Client: The target is a DUF2147 domain-containing protein from Alphaproteobacteria: MKISLLRSSVAIAGLLAFTVTASAASPFGTWKRPDGSTAKVSDCGGKMCGVVTSGKKSGFKMFKGIPKTGANTWAGDMWHPKMGSWMTFNGTVKLSGNQLSVKGCAIGKSMCDSETWTR

The starting antibody Fv is: VH: EVQLVQSGAEVKKPGASVKVSCKASGYNFTISIIHWVRQAPGQGLEWIGGISLHFDETIYRRKFQGRVTMTADTSTSTVYMELSSLRSEDTAVYYCARARNLRFDYWGQGTLVTVSS VL: DVQVTQSPSSLSASVGDRVTITCRSSQSLKDFIGANLLSWYLHKPGKAPQLLIYEASVRASGVPDRFSGSGSGTDFTLTISSLQPEDFATYYCMQVLKPPFTFGQGTKVEIK

This is the structural model for those sequences.
Amino acid sequence: MKISLLRSSVAIAGLLAFTVTASAASPFGTWKRPDGSTAKVSDCGGKMCGVVTSGKKSGFKMFKGIPKTGANTWAGDMWHPKMGSWMTFNGTVKLSGNQLSVKGCAIGKSMCDSETWTR
Amino acid sequence: EVQLVQSGAEVKKPGASVKVSCKASGYNFTISIIHWVRQAPGQGLEWIGGISLHFDETIYRRKFQGRVTMTADTSTSTVYMELSSLRSEDTAVYYCARARNLRFDYWGQGTLVTVSS
Amino acid sequence: DVQVTQSPSSLSASVGDRVTITCRSSQSLKDFIGANLLSWYLHKPGKAPQLLIYEASVRASGVPDRFSGSGSGTDFTLTISSLQPEDFATYYCMQVLKPPFTFGQGTKVEIK
């Protein structure tokens, strides 16, 4: 039996090439909302902006400059097409693969609503 | 800390205009929503209107439509309310207030506008 | 327009009293997610109004827990469980569901 070198050295090096295939999927780009409309999410000065880009509410700015608050999370003031421009919500956006979770709560958190955007 | 600082008291004659300023600090002004509320002597609070910088929109109570204009200057983080064709019943303390979910959590100190012959 | 009407218009009370103020809306103040869009403010002469309660029952930051709000739909109540010297003021409800946003006529709470 050859010592074998056990080849062990080779295997270990190969196995530890867990490429940090970074979960660096970008949240930016065009997303489809549950109601069939689309929204564009963009980088605006190092923050996140989102605008509805199709349907009856095209042009509605859902968020403008919400900061990153975690690895794949952004949070800040948000608006919803159903309530218009005069009602502000606590917004949270979370990226998970090809899904964007968009959650808005009343400021007092008495009620929340969320939707999942896909691409 | 959020602060709203208003311009000083004004004395005006009937038919004139007044422009009250409201300087904001301590938060993101570019998505700001500011409302104006007044109180005439011996009266309750009255909503006048609001300006949304996020949506570039204004809304005015019908009785002020055509006499009130709200504007903003983002370079100075300042909102303005101009009321024209002043009458004696426009004598009031005028407040600006920041809105979040139409919750007016921070208010200016108030500006007394007196309209007298 | 949505009208809100307060009761009473004024009241006299002593320090330590329980005070109850009601606000009735001409239509439901629930939004599309079920939140009740009614607020309560305190206002003293020479001072800016102060937010006490929003979404009918949520206390604003820094507001003492002797202040509580309740109600749903069209009928709302502000309660001060034990009146303090600093609580003598005029109280306003405000509907914020639909423009024009409207205040109640106010309730003046005076020292007895």

Where do they meet?

Consultant: VH gathers around target W79 and W86, both in loops, while VH R100 forms a salt bridge with target D77. VL covers target M83 and the stretch from A106 to M111. Numbering is sequential along each chain, not by an antibody scheme. All structures and outcomes here come from comparing computed predictions, not from measurements.

Client: Is VH I59Y an upgrade over the starting design?

Consultant: No, it's predicted to be a sideways move. Tyrosine rests against target W86 just as isoleucine does, so the larger ring seems to add little. The start remains the incumbent, the best design so far, on which each mutant builds.

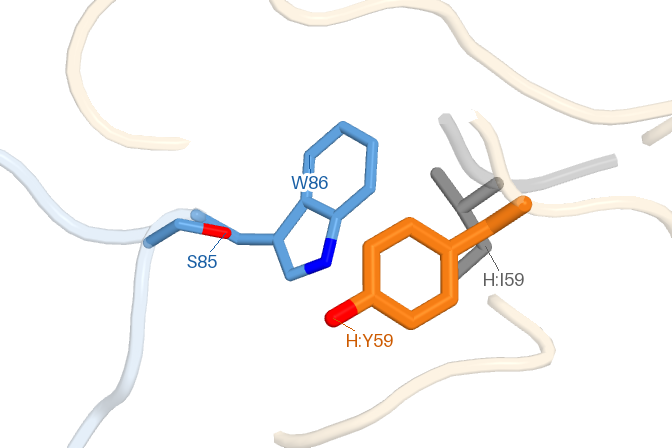
VH I59Y beside target S85 and W86, with the old side chain gray, the new one orange and target residues blue. Dashes in these pictures mark polar contacts in a single prediction; some don't hold up in repeat predictions, and the text doesn't count them.

Client: Do VH F55V and VL E55R make the association less stable?

Consultant: Yes, the modelled association is less stable. In the incumbent, VH F55 lies against target F60, W79 and S85, while VL E55 hydrogen-bonds to the target backbone at I107, G108 and S110. The mutant has no reliable pose; losing either the ring or the hydrogen-bond acceptor could be responsible.

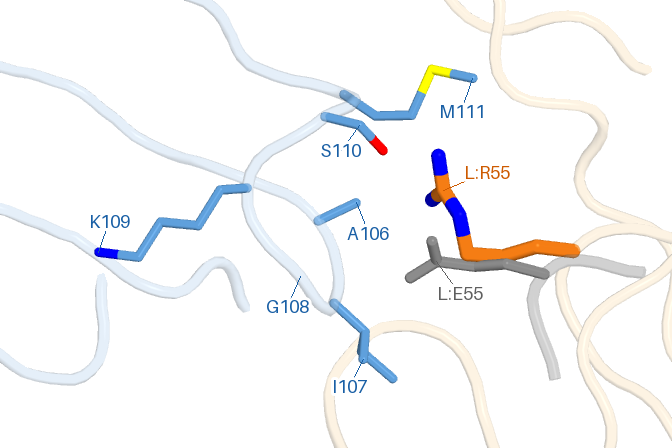
VL E55R with target residues A106 through M111.

Client: How do VH S52T and VH I59V alter recognition?

Consultant: Predicted recognition is essentially unchanged. Both positions still touch target W86, which apparently accommodates these conservative swaps. The incumbent stays.

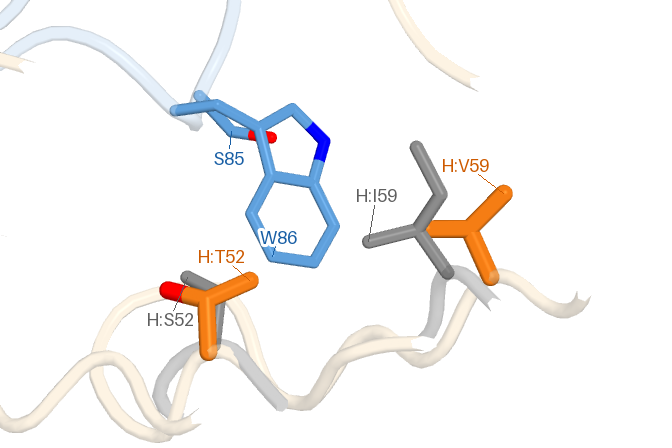
VH S52T and I59V near target S85 and W86.

Client: Sort VH I51V with VL I33Y: stronger binder, weaker binder or no change?

Consultant: No change is predicted. VH 51 only grazes target W86 either way. The VL tyrosine keeps target M111 and adds M83, but VL E55 loses hydrogen bonds to the target backbone, perhaps cancelling the gain.

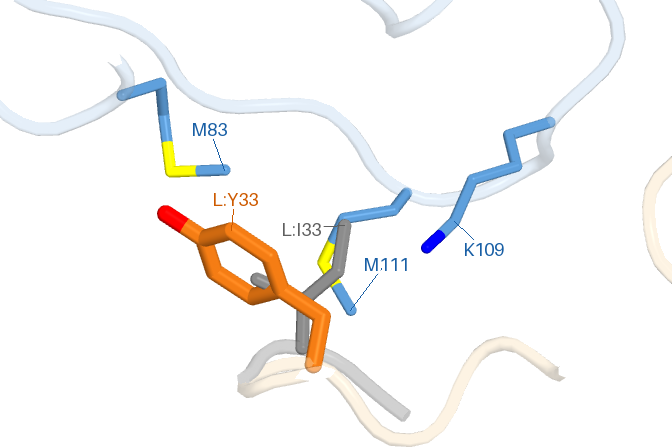
VL I33Y with target M83, K109 and M111, the old binder overlaid on the new pose.

Client: If we introduce VH N101H and VL A35V, should we expect improvement?

Consultant: Yes, improvement is expected. In CDR-H3, asparagine touches target T88 and I107, whereas histidine hydrogen-bonds to the T88 backbone and meets F89. The VL valine keeps alanine's contact with target M111 and offers more nonpolar surface. Either edit may help, and both carry forward.

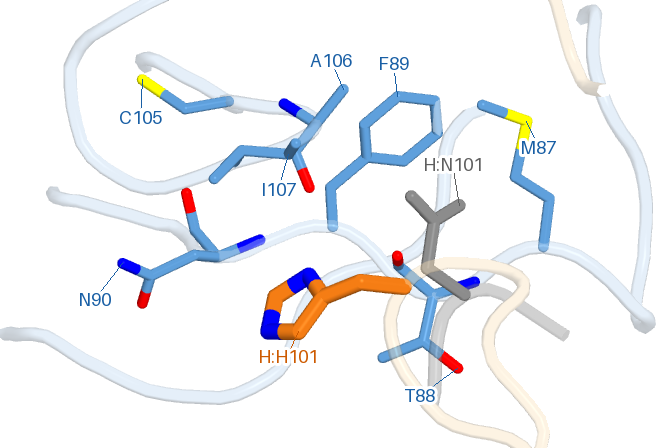
VH N101H with target T88, F89 and I107.

Client: Is VH L102Y with VL V96N an upgrade over the incumbent?

Consultant: Yes, it's a predicted upgrade, and both are kept. VH 102 trades target W86 and M87 for M83, F89 and A106, and its backbone hydrogen-bonds to that of target T88. VL 96, previously without a steady partner, reaches target M87. The credit can't be divided.

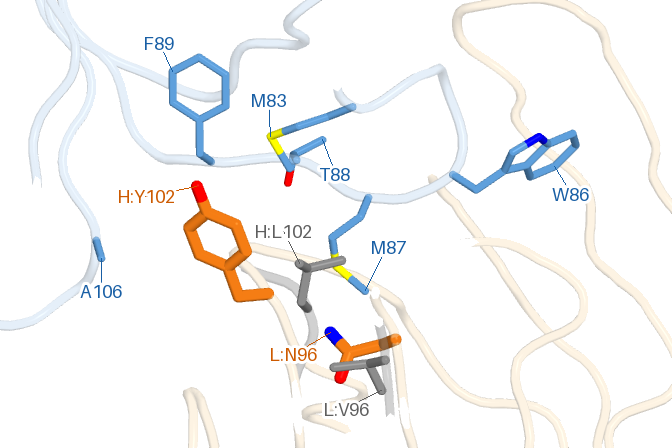
VH L102Y and VL V96N among target M83, M87, F89 and A106.

Client: Do VH H35I and VL F32K destabilise the association?

Consultant: Yes, computed stability falls. VH H35 touches target W86 and hydrogen-bonds to its backbone; isoleucine does neither. VL F32 spans target H80, K82, M83 and D113, while lysine retains only M83. Either loss could matter.

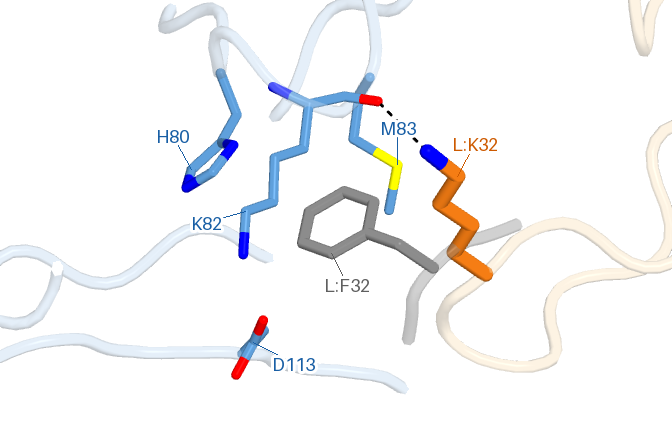
VL F32K with target H80, K82, M83 and D113.

Client: What do VH I31R and VH I33P do to recognition?

Consultant: Recognition worsens in the model. VH I31 sits against target K64, D77 and W79, but arginine merely brushes the last two. Proline keeps target W86 while giving up W79 and M87. The tryptophan surface seems better served by the isoleucines.

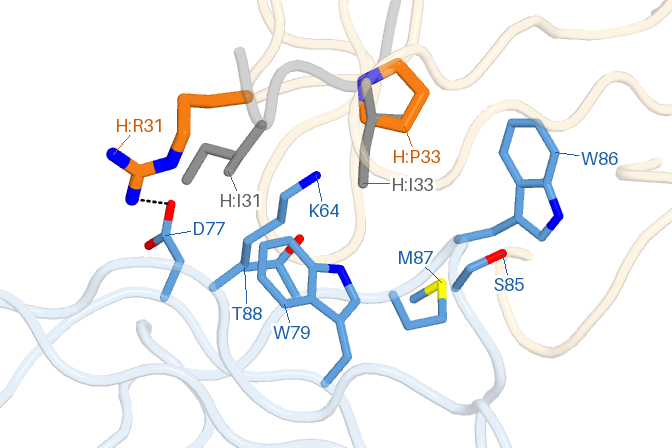
VH I31R and I33P with target K64, D77, W79 and W86.

Client: Stronger, weaker or no change for VH H101V with VH Y102G?

Consultant: A weaker binder, by prediction. Valine preserves the backbone pairing with target T88 but loses histidine's hydrogen bond to target D77. Glycine, lacking a side chain, gives up target M83, F89 and A106. Both may contribute.

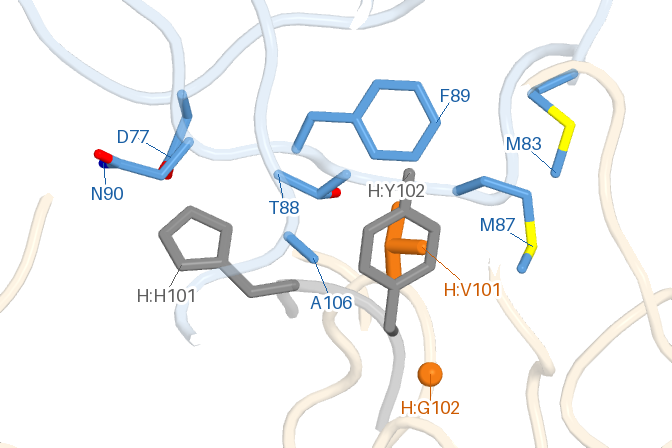
VH H101V and Y102G with target D77, T88, F89 and A106.

Client: Should we expect improvement from VH Y102L with VL V35A?

Consultant: No, expect a decline. Leucine returns to target W86 and M87, leaving M83, F89 and A106. VL V35 covers target A106 and M111, whereas alanine scarcely reaches M111. This mutant alone can't say which reversion hurts.

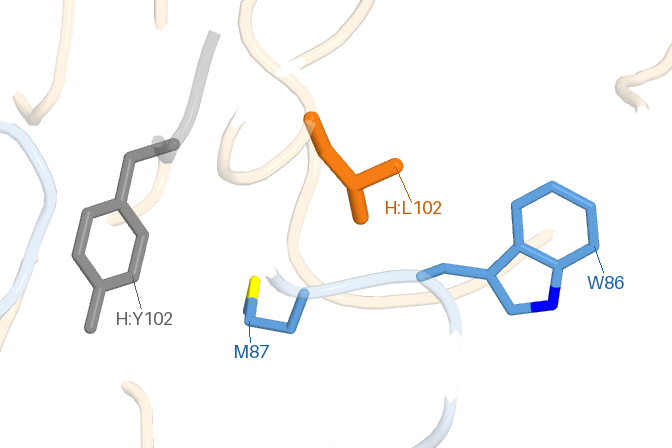
VH Y102L with target W86 and M87, the old binder overlaid on the new pose.

Client: Is VH N28D with VL D31L an upgrade?

Consultant: Yes, a computed upgrade, and this becomes the incumbent. VH 28 has no lasting target contact before or after. VL D31 has none in the previous incumbent either, but leucine settles against target M83. Matching a hydrophobic side chain to methionine plausibly helps, though that edit isn't isolated.

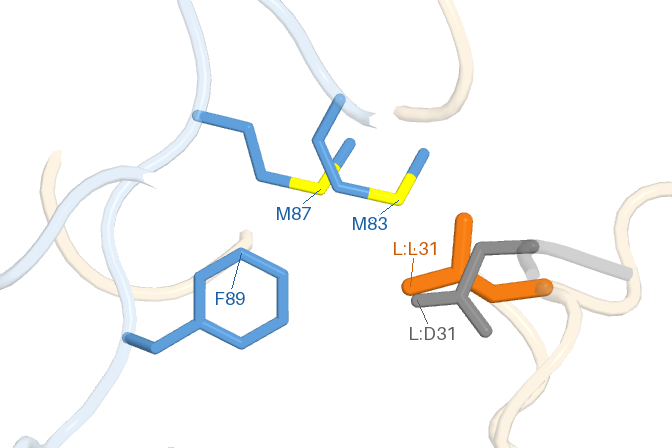
VL D31L with target M83, M87 and F89.

Client: Do VH S52R and VL L31R make the association less stable?

Consultant: Yes, it's predicted to be far less stable. VH S52 hydrogen-bonds to the target S85 backbone and touches W86, while VL L31 meets target M83. No dependable pose emerges for the mutant, but long, charged arginines may suit neither the close approach nor the nonpolar patch.

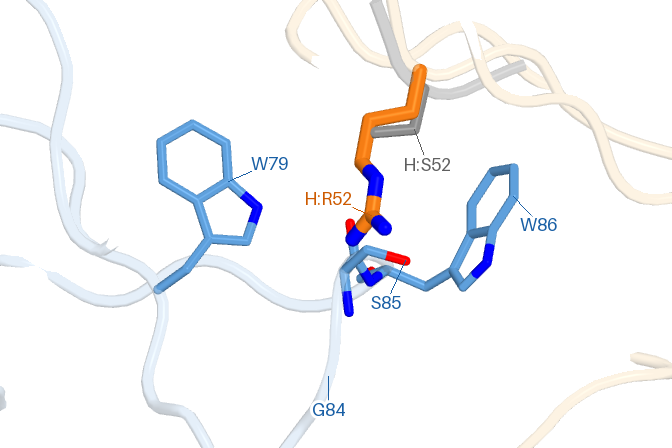
VH S52R near target W79, S85 and W86, the mutant overlaid on the earlier design's pose.

Client: How do VH T30S and VH Y102L affect recognition?

Consultant: Modelled recognition is about the same, so neither is kept. VH 30 loses only a glancing touch on target K64. Leucine here matches tyrosine's contacts with target M87, F89 and A106. The ring looks dispensable, which casts suspicion on VL V35A in the earlier decline, although the backgrounds differ.

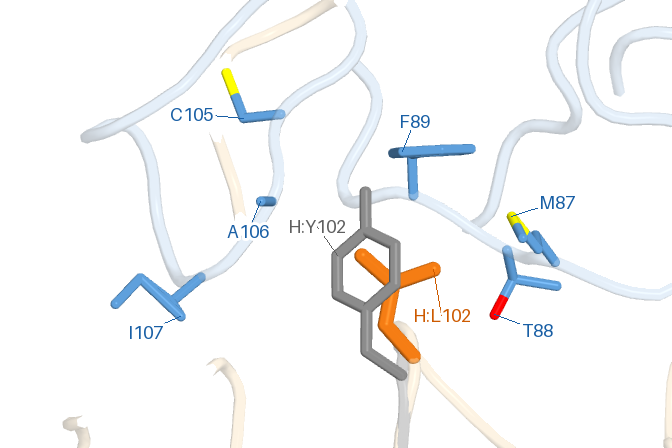
VH Y102L with target M87, F89 and A106.

Client: Which bin takes VH I59T with VH R103N: stronger, weaker or no change?

Consultant: Weaker, as modelled. VH 59 still meets target W86, and VH 103 still skims target I107, so their own contacts don't explain it. VH H101 loses its hydrogen bond to target D77, suggesting an indirect effect.

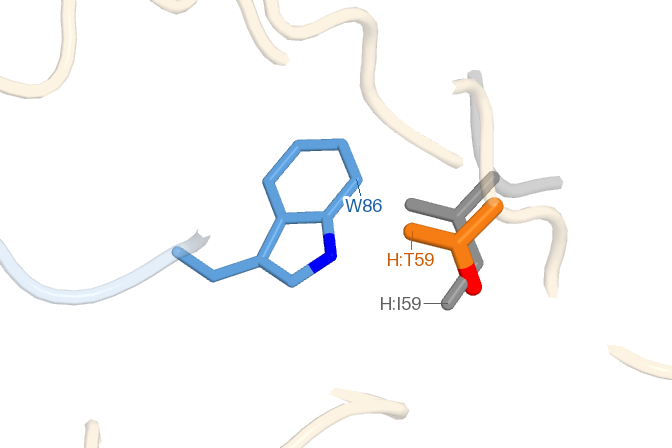
VH I59T beside target W86.

Client: Would VH E57F with VH I59L improve the binder?

Consultant: No, expect a steep decline. Phenylalanine can't reproduce glutamate's hydrogen bond to target S85, and the mutant can't be placed with confidence. Since VH 59 tolerates tyrosine and valine against target W86, VH E57F is the likelier cause, though unproven.

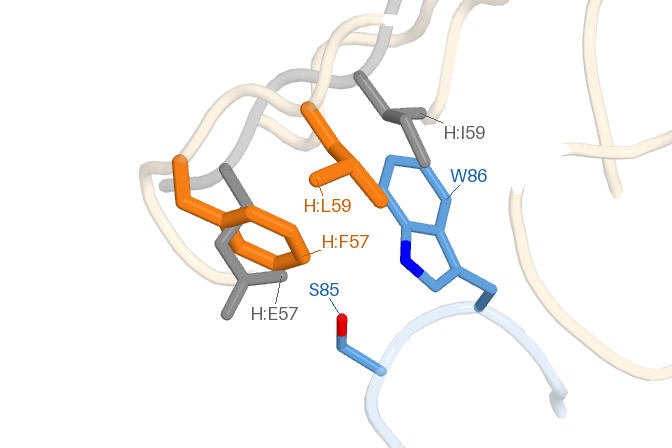
VH E57F and I59L with target S85 and W86.

Client: Is VH G50Y an upgrade?

Consultant: No, it's a large predicted downgrade. Glycine hardly touches target W86, while tyrosine contacts it and hydrogen-bonds to target S85. However, VH I31 loses target K64 and W79, and VH H35 loses target W86. The added bulk probably dislodges the surrounding interface.

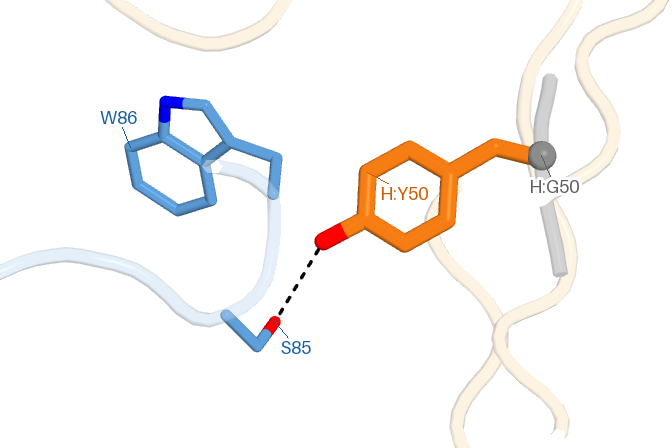
VH G50Y with target S85 and W86.

Client: Does VH Y102N make the association less stable?

Consultant: No, the predicted association becomes more stable, and the edit is kept. Tyrosine touches target M87, F89 and A106, and asparagine only M87, so these contacts don't explain the gain. Perhaps a smaller residue lets its neighbours settle better.

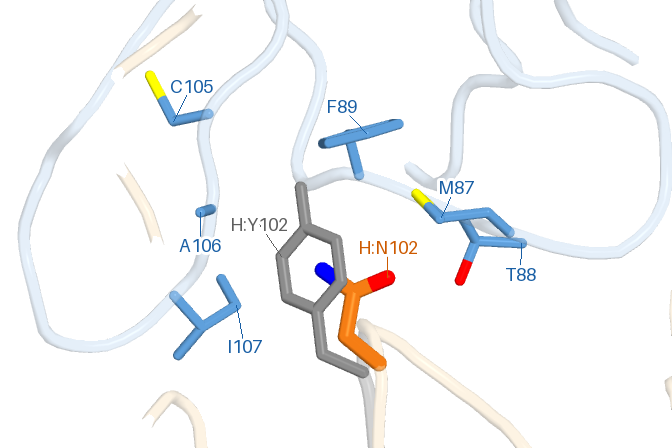
VH Y102N with target M87, F89 and A106.

Client: Which design comes out best overall?

Consultant: The one carrying VH N28D, N101H and L102N with VL D31L, A35V and V96N, predicted to bind far better than the start: VH: EVQLVQSGAEVKKPGASVKVSCKASGYDFTISIIHWVRQAPGQGLEWIGGISLHFDETIYRRKFQGRVTMTADTSTSTVYMELSSLRSEDTAVYYCARARHNRFDYWGQGTLVTVSS VL: DVQVTQSPSSLSASVGDRVTITCRSSQSLKLFIGVNLLSWYLHKPGKAPQLLIYEASVRASGVPDRFSGSGSGTDFTLTISSLQPEDFATYYCMQNLKPPFTFGQGTKVEIK

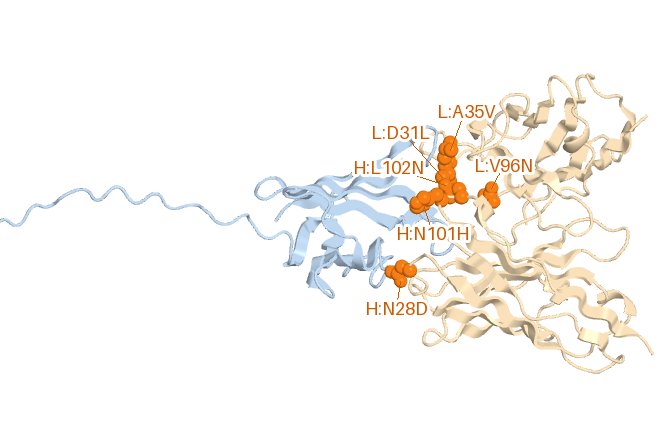
The final complex, with the target pale blue, the binder pale orange and side chains that differ from the start as orange spheres.

Client: So what does this target want from a binder?

Consultant: The predictions favor nonpolar cover for target W79 and W86, supplied by VH I31, I33, F55 and I59, with VH H35 alongside and small residues at VH 50 and 52. They favor keeping polar partners around that patch: VH H54 for the target K61 backbone, VH E57 for target S85, VH R100 for target D77 and VH H101 for target T88. At VH 102, asparagine beats tyrosine, the only gain traced to a single edit.

In VL, they favor hydrophobic side chains at 31, 32, 33 and 35 over target M83 and M111, with VL E55 hydrogen-bonding to the target I107 backbone.

They discourage bulk at VH 50 most directly. Paired edits also argue against arginine at VH 31, VH 52, VL 31 or VL 55, lysine at VL 32, and an aromatic in place of VH E57.